User: How does a binder grip a site where small hydrophobic patches lie among long, charged side chains? The target is an HTH cro/C1-type domain-containing protein from Blastopirellula marina, and the binder is a nanobody.

Target: MRVRGEFLRLLREQQGWTQDQLADHAGYSDRLIRKAEAGGALHPDTIEVLADALSTETAPIFPEDLVTSPAAAVRSFVEAYRKKERQLVANFHTHLDDNVECFVAGDPEQIPFAGIWKTVDGFDSFWGSFFQLFSRPSKELYTPTVVTDGLTCIAIGQEQVELKDANQMTQSWVTIMFKFERGKIVKIDDFFDTAATAQIIREMRAKRQTPKSPET

Starting nanobody: QVQLQESGGGLVQAGGSLRLTCALSERSSDIFELGWFRQPPGKEREFVASLWVSNGVGHYTDSVKGRFTISRDNAENTLYLQMNSLKTEDTAVYYCAAALIDSSGGKLTFDYWGQGTQVTVSS

In silico complex, binder last:
Amino acid sequence: MRVRGEFLRLLREQQGWTQDQLADHAGYSDRLIRKAEAGGALHPDTIEVLADALSTETAPIFPEDLVTSPAAAVRSFVEAYRKKERQLVANFHTHLDDNVECFVAGDPEQIPFAGIWKTVDGFDSFWGSFFQLFSRPSKELYTPTVVTDGLTCIAIGQEQVELKDANQMTQSWVTIMFKFERGKIVKIDDFFDTAATAQIIREMRAKRQTPKSPET
Amino acid sequence: QVQLQESGGGLVQAGGSLRLTCALSERSSDIFELGWFRQPPGKEREFVASLWVSNGVGHYTDSVKGRFTISRDNAENTLYLQMNSLKTEDTAVYYCAAALIDSSGGKLTFDYWGQGTQVTVSS
Repeated sequence: MRVRGEFLRLLREQQGWTQDQLADHAGYSDRLIRKAEAGGALHPDTIEVLADALSTETAPIFPEDLVTSPAAAVRSFVEAYRKKERQLVANFHTHLDDNVECFVAGDPEQIPFAGIWKTVDGFDSFWGSFFQLFSRPSKELYTPTVVTDGLTCIAIGQEQVELKDANQMTQSWVTIMFKFERGKIVKIDDFFDTAATAQIIREMRAKRQTPKSPET
Repeated sequence: QVQLQESGGGLVQAGGSLRLTCALSERSSDIFELGWFRQPPGKEREFVASLWVSNGVGHYTDSVKGRFTISRDNAENTLYLQMNSLKTEDTAVYYCAAALIDSSGGKLTFDYWGQGTQVTVSS
């Protein structure tokens, strides 16, 4: 299995260890540690020993953390969102912890899909709520930059959404933060222009609260 | 096609309470919003309250805030309007309504209506 060599190096350096010191602590050669930090392939048992050696009481490290690319998972999310839209979770759910928590920014009194969505089913339901209201008029616009820092990965990009049946659009920066544990996404935080979104929803709601006259 | 049936109306003295019920004929994942409207004698139908199905958040016209509560029972497929501290100006025919979105992303308007239930508040 190929290891995340730069992450392994970061963890070693956070311990204040040289490669020789990690090698001694784990019971391996410093040649093996250099191979690992270069992104080499290691036996699963070796990865388990390294994860244990790099774990602390306050910051446990699991074998899956050393081999699962957060950026690869987030790029899979981006592809699923762009191609599948409402159906994105069907092929993406394998990246999610069963108890994943998704926070969607905004005031739930102003934005019906804002708030906390729990579990894979909750995350799927959020996308149902979102695509019930909005379409994506510019299918090729959302091409976010993906940035990884350890077990956190962020997708940052512009997206344009249009309120269905209203010809009202908004475009803003969208920032989605993904937190990983044991190679799975455990938390998602979704931030966007909540003021603009609330505004166009409020205008839609005002029109709907004026009832049509009955037909004669 | 969803059908709606109101019940629970009647005669009540000012300061009293009533609970209106709206039974929906079928489960529908296309329902975005459920609402209550009323038509006072000699007036046009007016908005009372509505609720977003996704999060259960209620919205109220100013004259009923703090007195009326909209809620939903997903298991029994029913919408409620709890009306407390009733006033004579609350006298009206009350209608439940649904706003649906079809699979092609159609309109977000209240197009489905019940037949209404009379609420009369006496002084």

Reply: It has to cover nonpolar surface while leaving charges either paired or in water. All structures and binding outcomes here are computed predictions, not measurements. Numbering runs sequentially along each chain, without an antibody scheme.

User: Binder Phe32 touches target Pro112, Leu133, Met204 and Arg208. In CDR3, Ile101 meets target Gln132, and Leu108 meets Met204 and hydrogen-bonds through its backbone to Arg208. Say whether F32R, I101L and L108N together raise binding.

Reply: They don't; predicted binding falls sharply, and no reliable pose emerges. Making two hydrophobic contacts polar is a plausible cause, though no replacement is isolated.

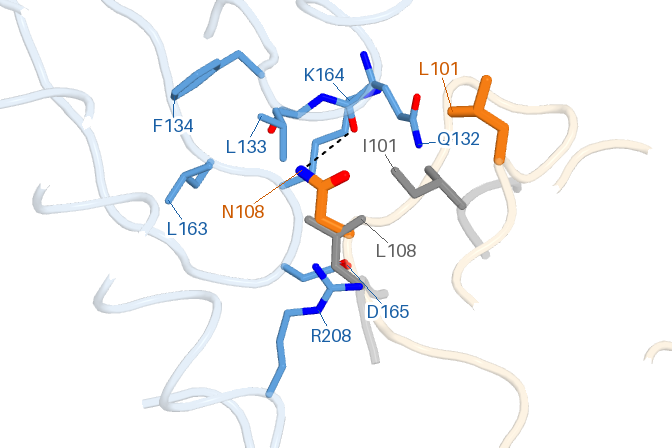
L108N and I101L near target Gln132, Leu133 and Arg208, with old side chains gray, new ones orange and target residues blue. Dashes in these pictures mark polar contacts in a single prediction; the discussion ignores those that don't recur across predictions.

User: If I101L and F110Y go into the starting binder, where Ile101 touches target Gln132 and Phe110 touches Arg208, is the complex more or less stable?

Reply: About equally stable, as modelled. Leu101 adds target Leu133 and Tyr110 keeps Arg208, so similar side chains seem to do similar work. The start remains the current lead.

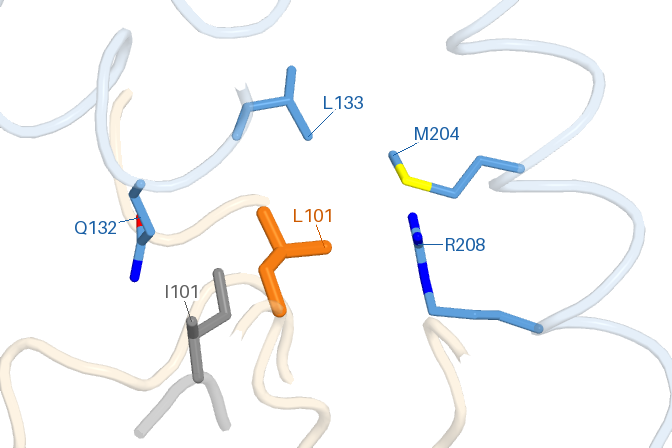
I101L beside target Gln132 and Leu133.

User: Is binding worse or better with L108G and F110Y, which change side chains resting on target Met204 and Arg208?

Reply: Better in the prediction, making this the current lead. Gly108 gives up target Met204 but forms backbone hydrogen bonds with Asp165 and Arg208. Binder Tyr110 stays against Arg208, and Ile101 gains Asp165. Glycine's flexibility may let CDR3 settle more comfortably.

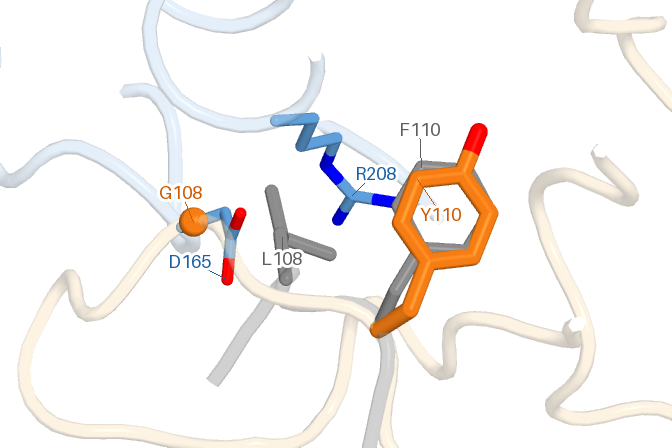
L108G and F110Y near target Asp165 and Arg208, with the old binder overlaid on the new pose.

User: The backbone of binder Ser29 bonds to target Gln132, and that of Gly108 to Asp165 and Arg208. Is the S29H, G108L variant going to bind worse?

Reply: Yes, it is predicted to. His29 keeps its bond. Leu108 reaches target Leu163, Lys164 and Met204 but loses its Asp165 bond, and binder Ile31 and Ser54 lose hydrogen bonds too. The added packing apparently fails to compensate.

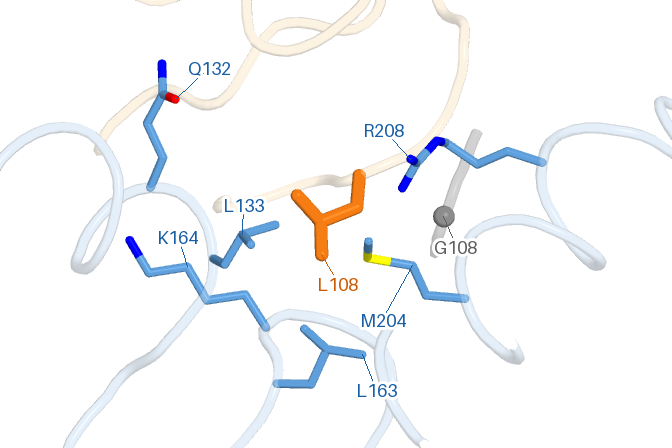
G108L near target Leu163, Lys164 and Met204, with the old binder overlaid on the new pose.

User: Binder Trp52 lies across target Glu109 through Pro112 and Ile201, while Tyr110 meets Arg208. Do W52N and Y110Q strengthen or weaken the complex?

Reply: They weaken the modelled complex greatly, leaving no trustworthy pose. Small amides probably cannot replace the broad surfaces of two aromatic side chains.

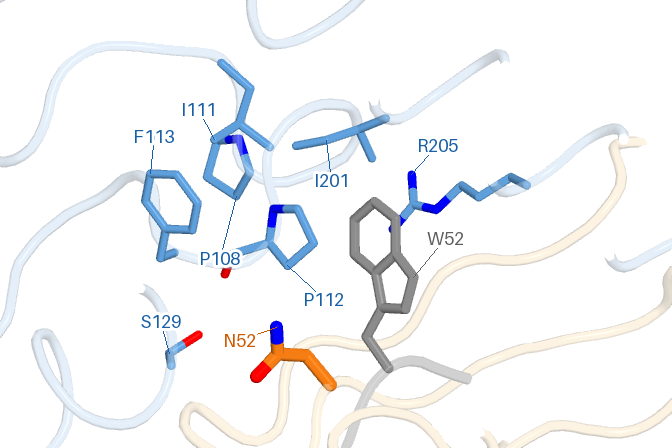
W52N among target Ile111, Pro112 and Ile201.

User: Binder Asn55 bonds to the target backbone at Pro108 and Pro112, Val57 touches Glu109, and Gly108 bonds to Asp165 and Arg208. Say whether N55S, V57Y and G108F raise binding.

Reply: They don't; expected binding is far lower, and the pose is uncertain. Serine may be too short for those bonds, or the new rings may crowd the interface.

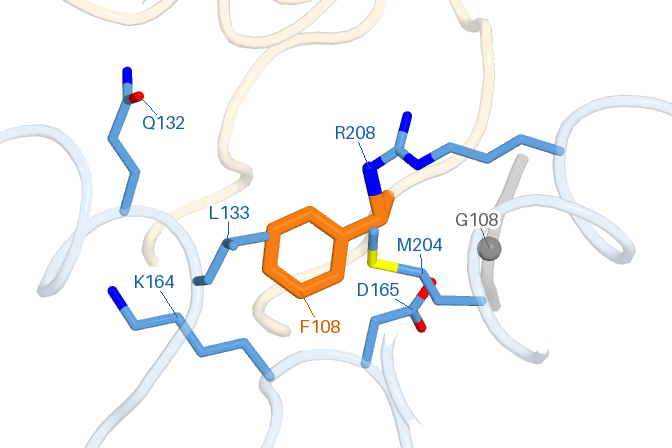
G108F near target Asp165, Met204 and Arg208.

User: Binder Ile101 contacts target Gln132, Leu133, Lys164 and Asp165, Lys107 grazes Asp165, and Tyr110 meets Arg208. With I101L, K107S and Y110F, is the complex more or less stable?

Reply: Less stable, by prediction. Ser107 and Phe110 make much the same contacts as before, but Leu101 keeps only target Leu133, and binder Gly108 loses its Asp165 bond. Leucine's different branching may fit this loop arrangement less well.

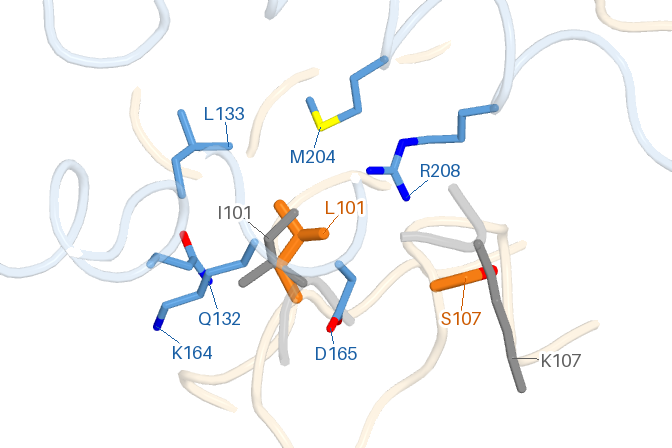
I101L and K107S near target Leu133, Lys164 and Asp165.

User: Binder Asn55 bonds to those two target prolines, and Leu100 only brushes target Arg208. Is binding worse or better with N55L and L100R?

Reply: Predicted binding is much worse, with no dependable pose. Leucine cannot make the amide's hydrogen bonds, and the new arginine may repel target Arg208. Either could be responsible.

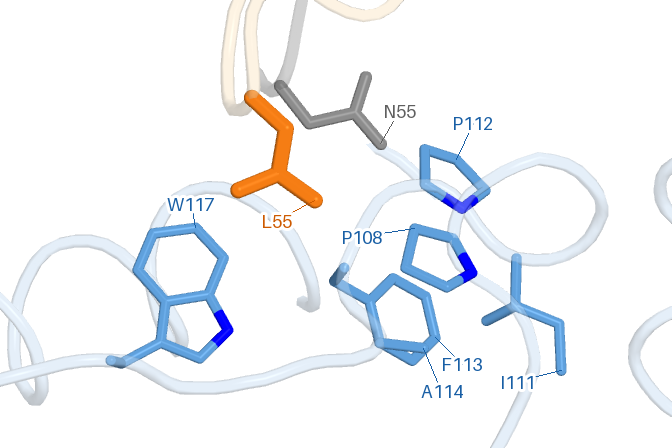
N55L beside target Pro108 and Pro112.

User: Binder Phe32 rests on target Pro112, Gln132, Leu133 and Met204, and Tyr110 on Arg208. Do F32L and Y110W strengthen or weaken the complex?

Reply: Neither, as computed, so the current lead stays. Leu32 keeps only target Leu133 and Met204, while Trp110 holds Arg208. A new salt bridge from binder Glu33 to target Arg205 may help offset lost packing.

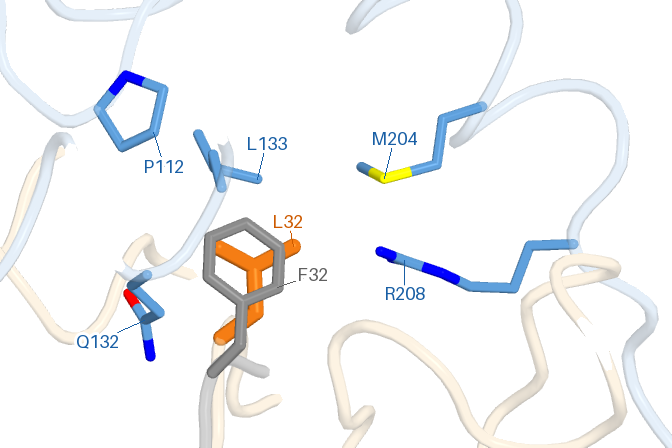
F32L near target Pro112, Leu133 and Met204.

User: Binder Val53 and Asp102 have no lasting target contacts, and Ala99 just reaches target Arg208. Is the V53A, A99I, D102E variant going to bind worse?

Reply: No, it is predicted to bind better and becomes the current lead. Ile99 presses against target Arg208, while Ala53 and Glu102 make no consistent contact. Binder Phe32 trades target Met204 for Ser129, and Ile101 gains Gly128. Isoleucine may fill a gap, but the three effects cannot be separated.

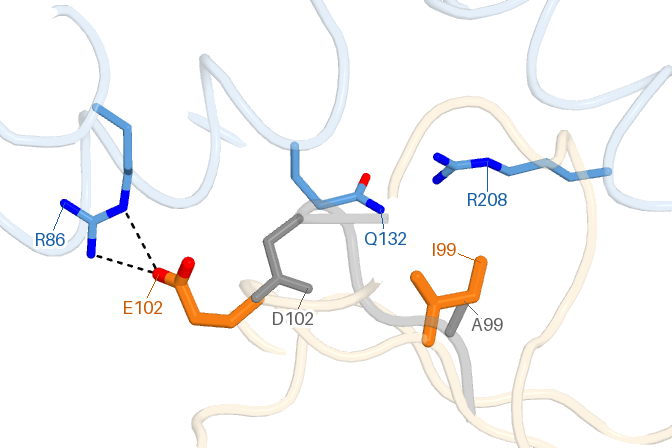
A99I and D102E with target Arg86, Gln132 and Arg208, the old binder overlaid on the new pose.

User: Binder Ile99 now meets target Arg208, Glu102 has no steady partner, and Gly108 skims Lys207 and Arg208. With I99V, E102D and G108L, is the complex more or less stable?

Reply: About equally stable in the model, so nothing is carried forward. Val99 scarcely reaches target Arg208, Asp102 grazes Lys164, and Leu108 finds Leu163. Gains and losses may cancel, which suggests that any advantage of glycine at 108 depends on its neighbours.

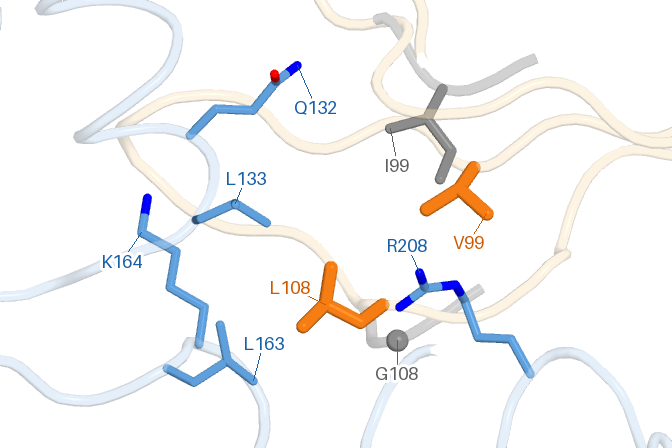
G108L and I99V near target Leu163 and Arg208.

User: Binder Ile99 leans on target Arg208, Ile101 on Gly128, and Tyr110 lightly on Arg208. Say whether I99L, I101V and Y110F raise binding.

Reply: They don't; they lower predicted binding. Leu99 moves to target Gln132, Val101 keeps Gly128, and Phe110 has no stable contact. Reduced coverage of Arg208 is a possible reason.

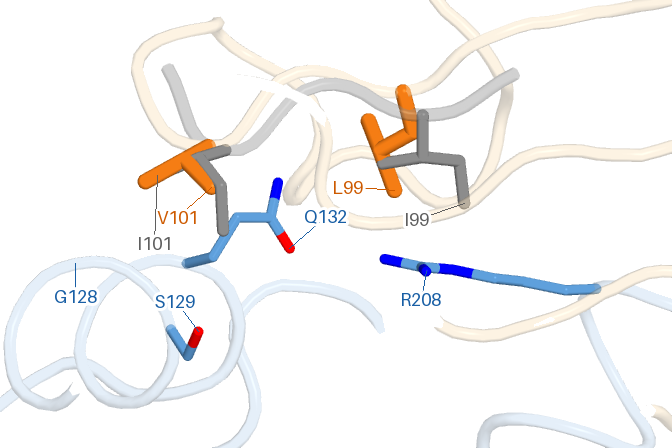
I101V and I99L near target Gly128, Gln132 and Arg208.

User: Binder Lys107 bonds through its backbone to target Lys212, and Tyr110 brushes Arg208. Is binding worse or better with K107A and Y110F?

Reply: Better, as modelled, and this becomes the current lead. Ala107 nestles against target Leu133, Leu163 and Lys164, pairing backbones with Lys164. Binder Phe110 and Phe47 lie against target Arg208, and Ser50 hydrogen-bonds to it. A small, neutral residue probably suits that hydrophobic patch beside a lysine. Y110F also appears in two variants predicted to be weaker, which points toward K107A without isolating it.

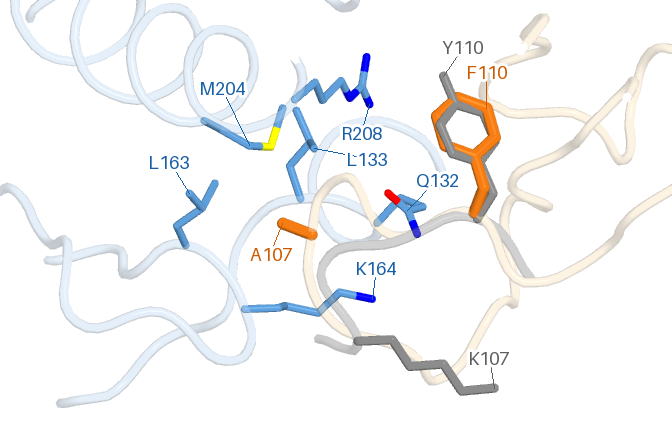
K107A and Y110F near target Leu163, Lys164 and Arg208, with the old binder overlaid on the new pose.

User: Binder Phe32 covers target Pro112, Ser129, Gln132 and Leu133, and Val57 touches Glu109. Is the F32Y, V57I variant going to bind worse?

Reply: Yes, far worse by prediction. Tyr32 loses target Pro112, while Ile57 adds Pro108. Binder Ser50 loses its bond to target Arg208, and Ile99 its contact with Gln132. The hydroxyl may be hard to accommodate, but these modest shifts don't fully explain so large a drop.

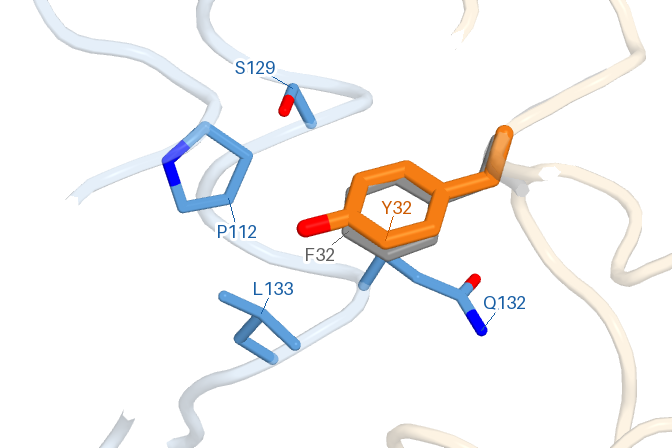
F32Y among target Pro112, Ser129, Gln132 and Leu133.

User: With binder Phe32 on that same patch and Ile101 on target Gly128 and Ser129, do F32M and I101L strengthen or weaken the complex?

Reply: They weaken the predicted complex. Leu101 keeps both contacts, while Met32 loses target Pro112. That loss may matter here, although the earlier variant containing F32L absorbs it without a net penalty.

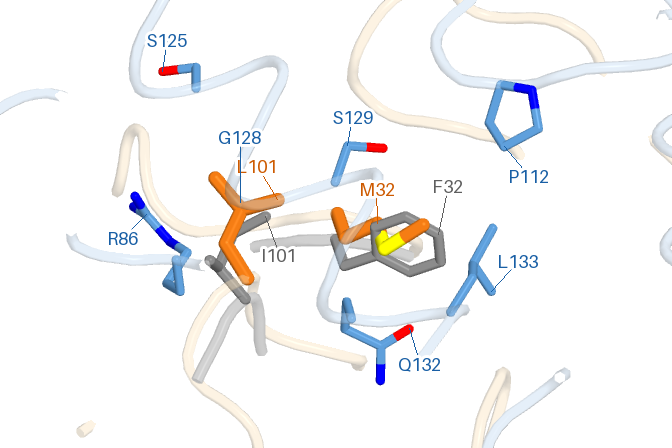
F32M and I101L near target Pro112, Gly128 and Ser129.

User: Which design is best overall?

Reply: The one carrying V53A, A99I, D102E, K107A and L108G, with the original Phe110 restored. It is predicted to bind far better than the start, through a confidently modelled interface.

Its sequence: QVQLQESGGGLVQAGGSLRLTCALSERSSDIFELGWFRQPPGKEREFVASLWASNGVGHYTDSVKGRFTISRDNAENTLYLQMNSLKTEDTAVYYCAAILIESSGGAGTFDYWGQGTQVTVSS

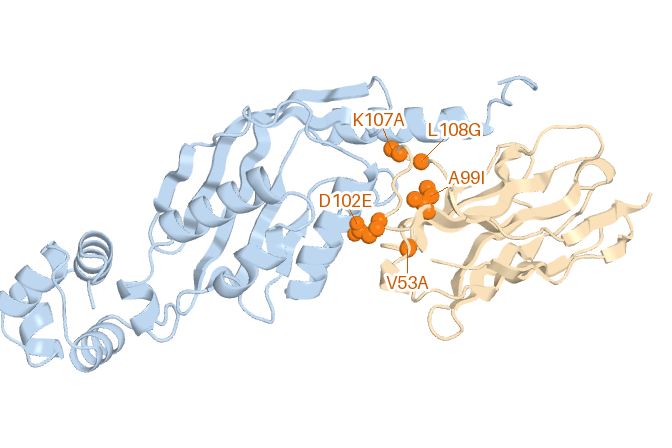
The whole final complex, with the target pale blue, the binder pale orange and side chains that differ from the start as orange spheres.

User: What does this target want from a binder?

Reply: The predictions favor aromatic anchors: binder Phe32 on target Pro112 and Leu133, and Trp52 across Ile111, Pro112, Ile201 and Arg205. Beside them, polar binder Ser54 and Asn55 bond to the target backbone. Target Arg208 is surrounded by the binder's Glu33 for charge, Ser50 for a hydrogen bond, and Phe47 and Phe110 for packing, though other aromatics can serve at 110.

In CDR3, they favor isoleucines at 99 and 101 against the target helix bearing Gly128 and Gln132, with Glu102 pairing with target Arg86. Small residues at 107 and 108 seem to let the backbone reach target Lys164 and Arg208.

They argue against making the aromatic anchors polar, removing the Asn55 amide, or adding positive charge near target Arg208. Because every variant combines replacements, these preferences for single positions remain inferences.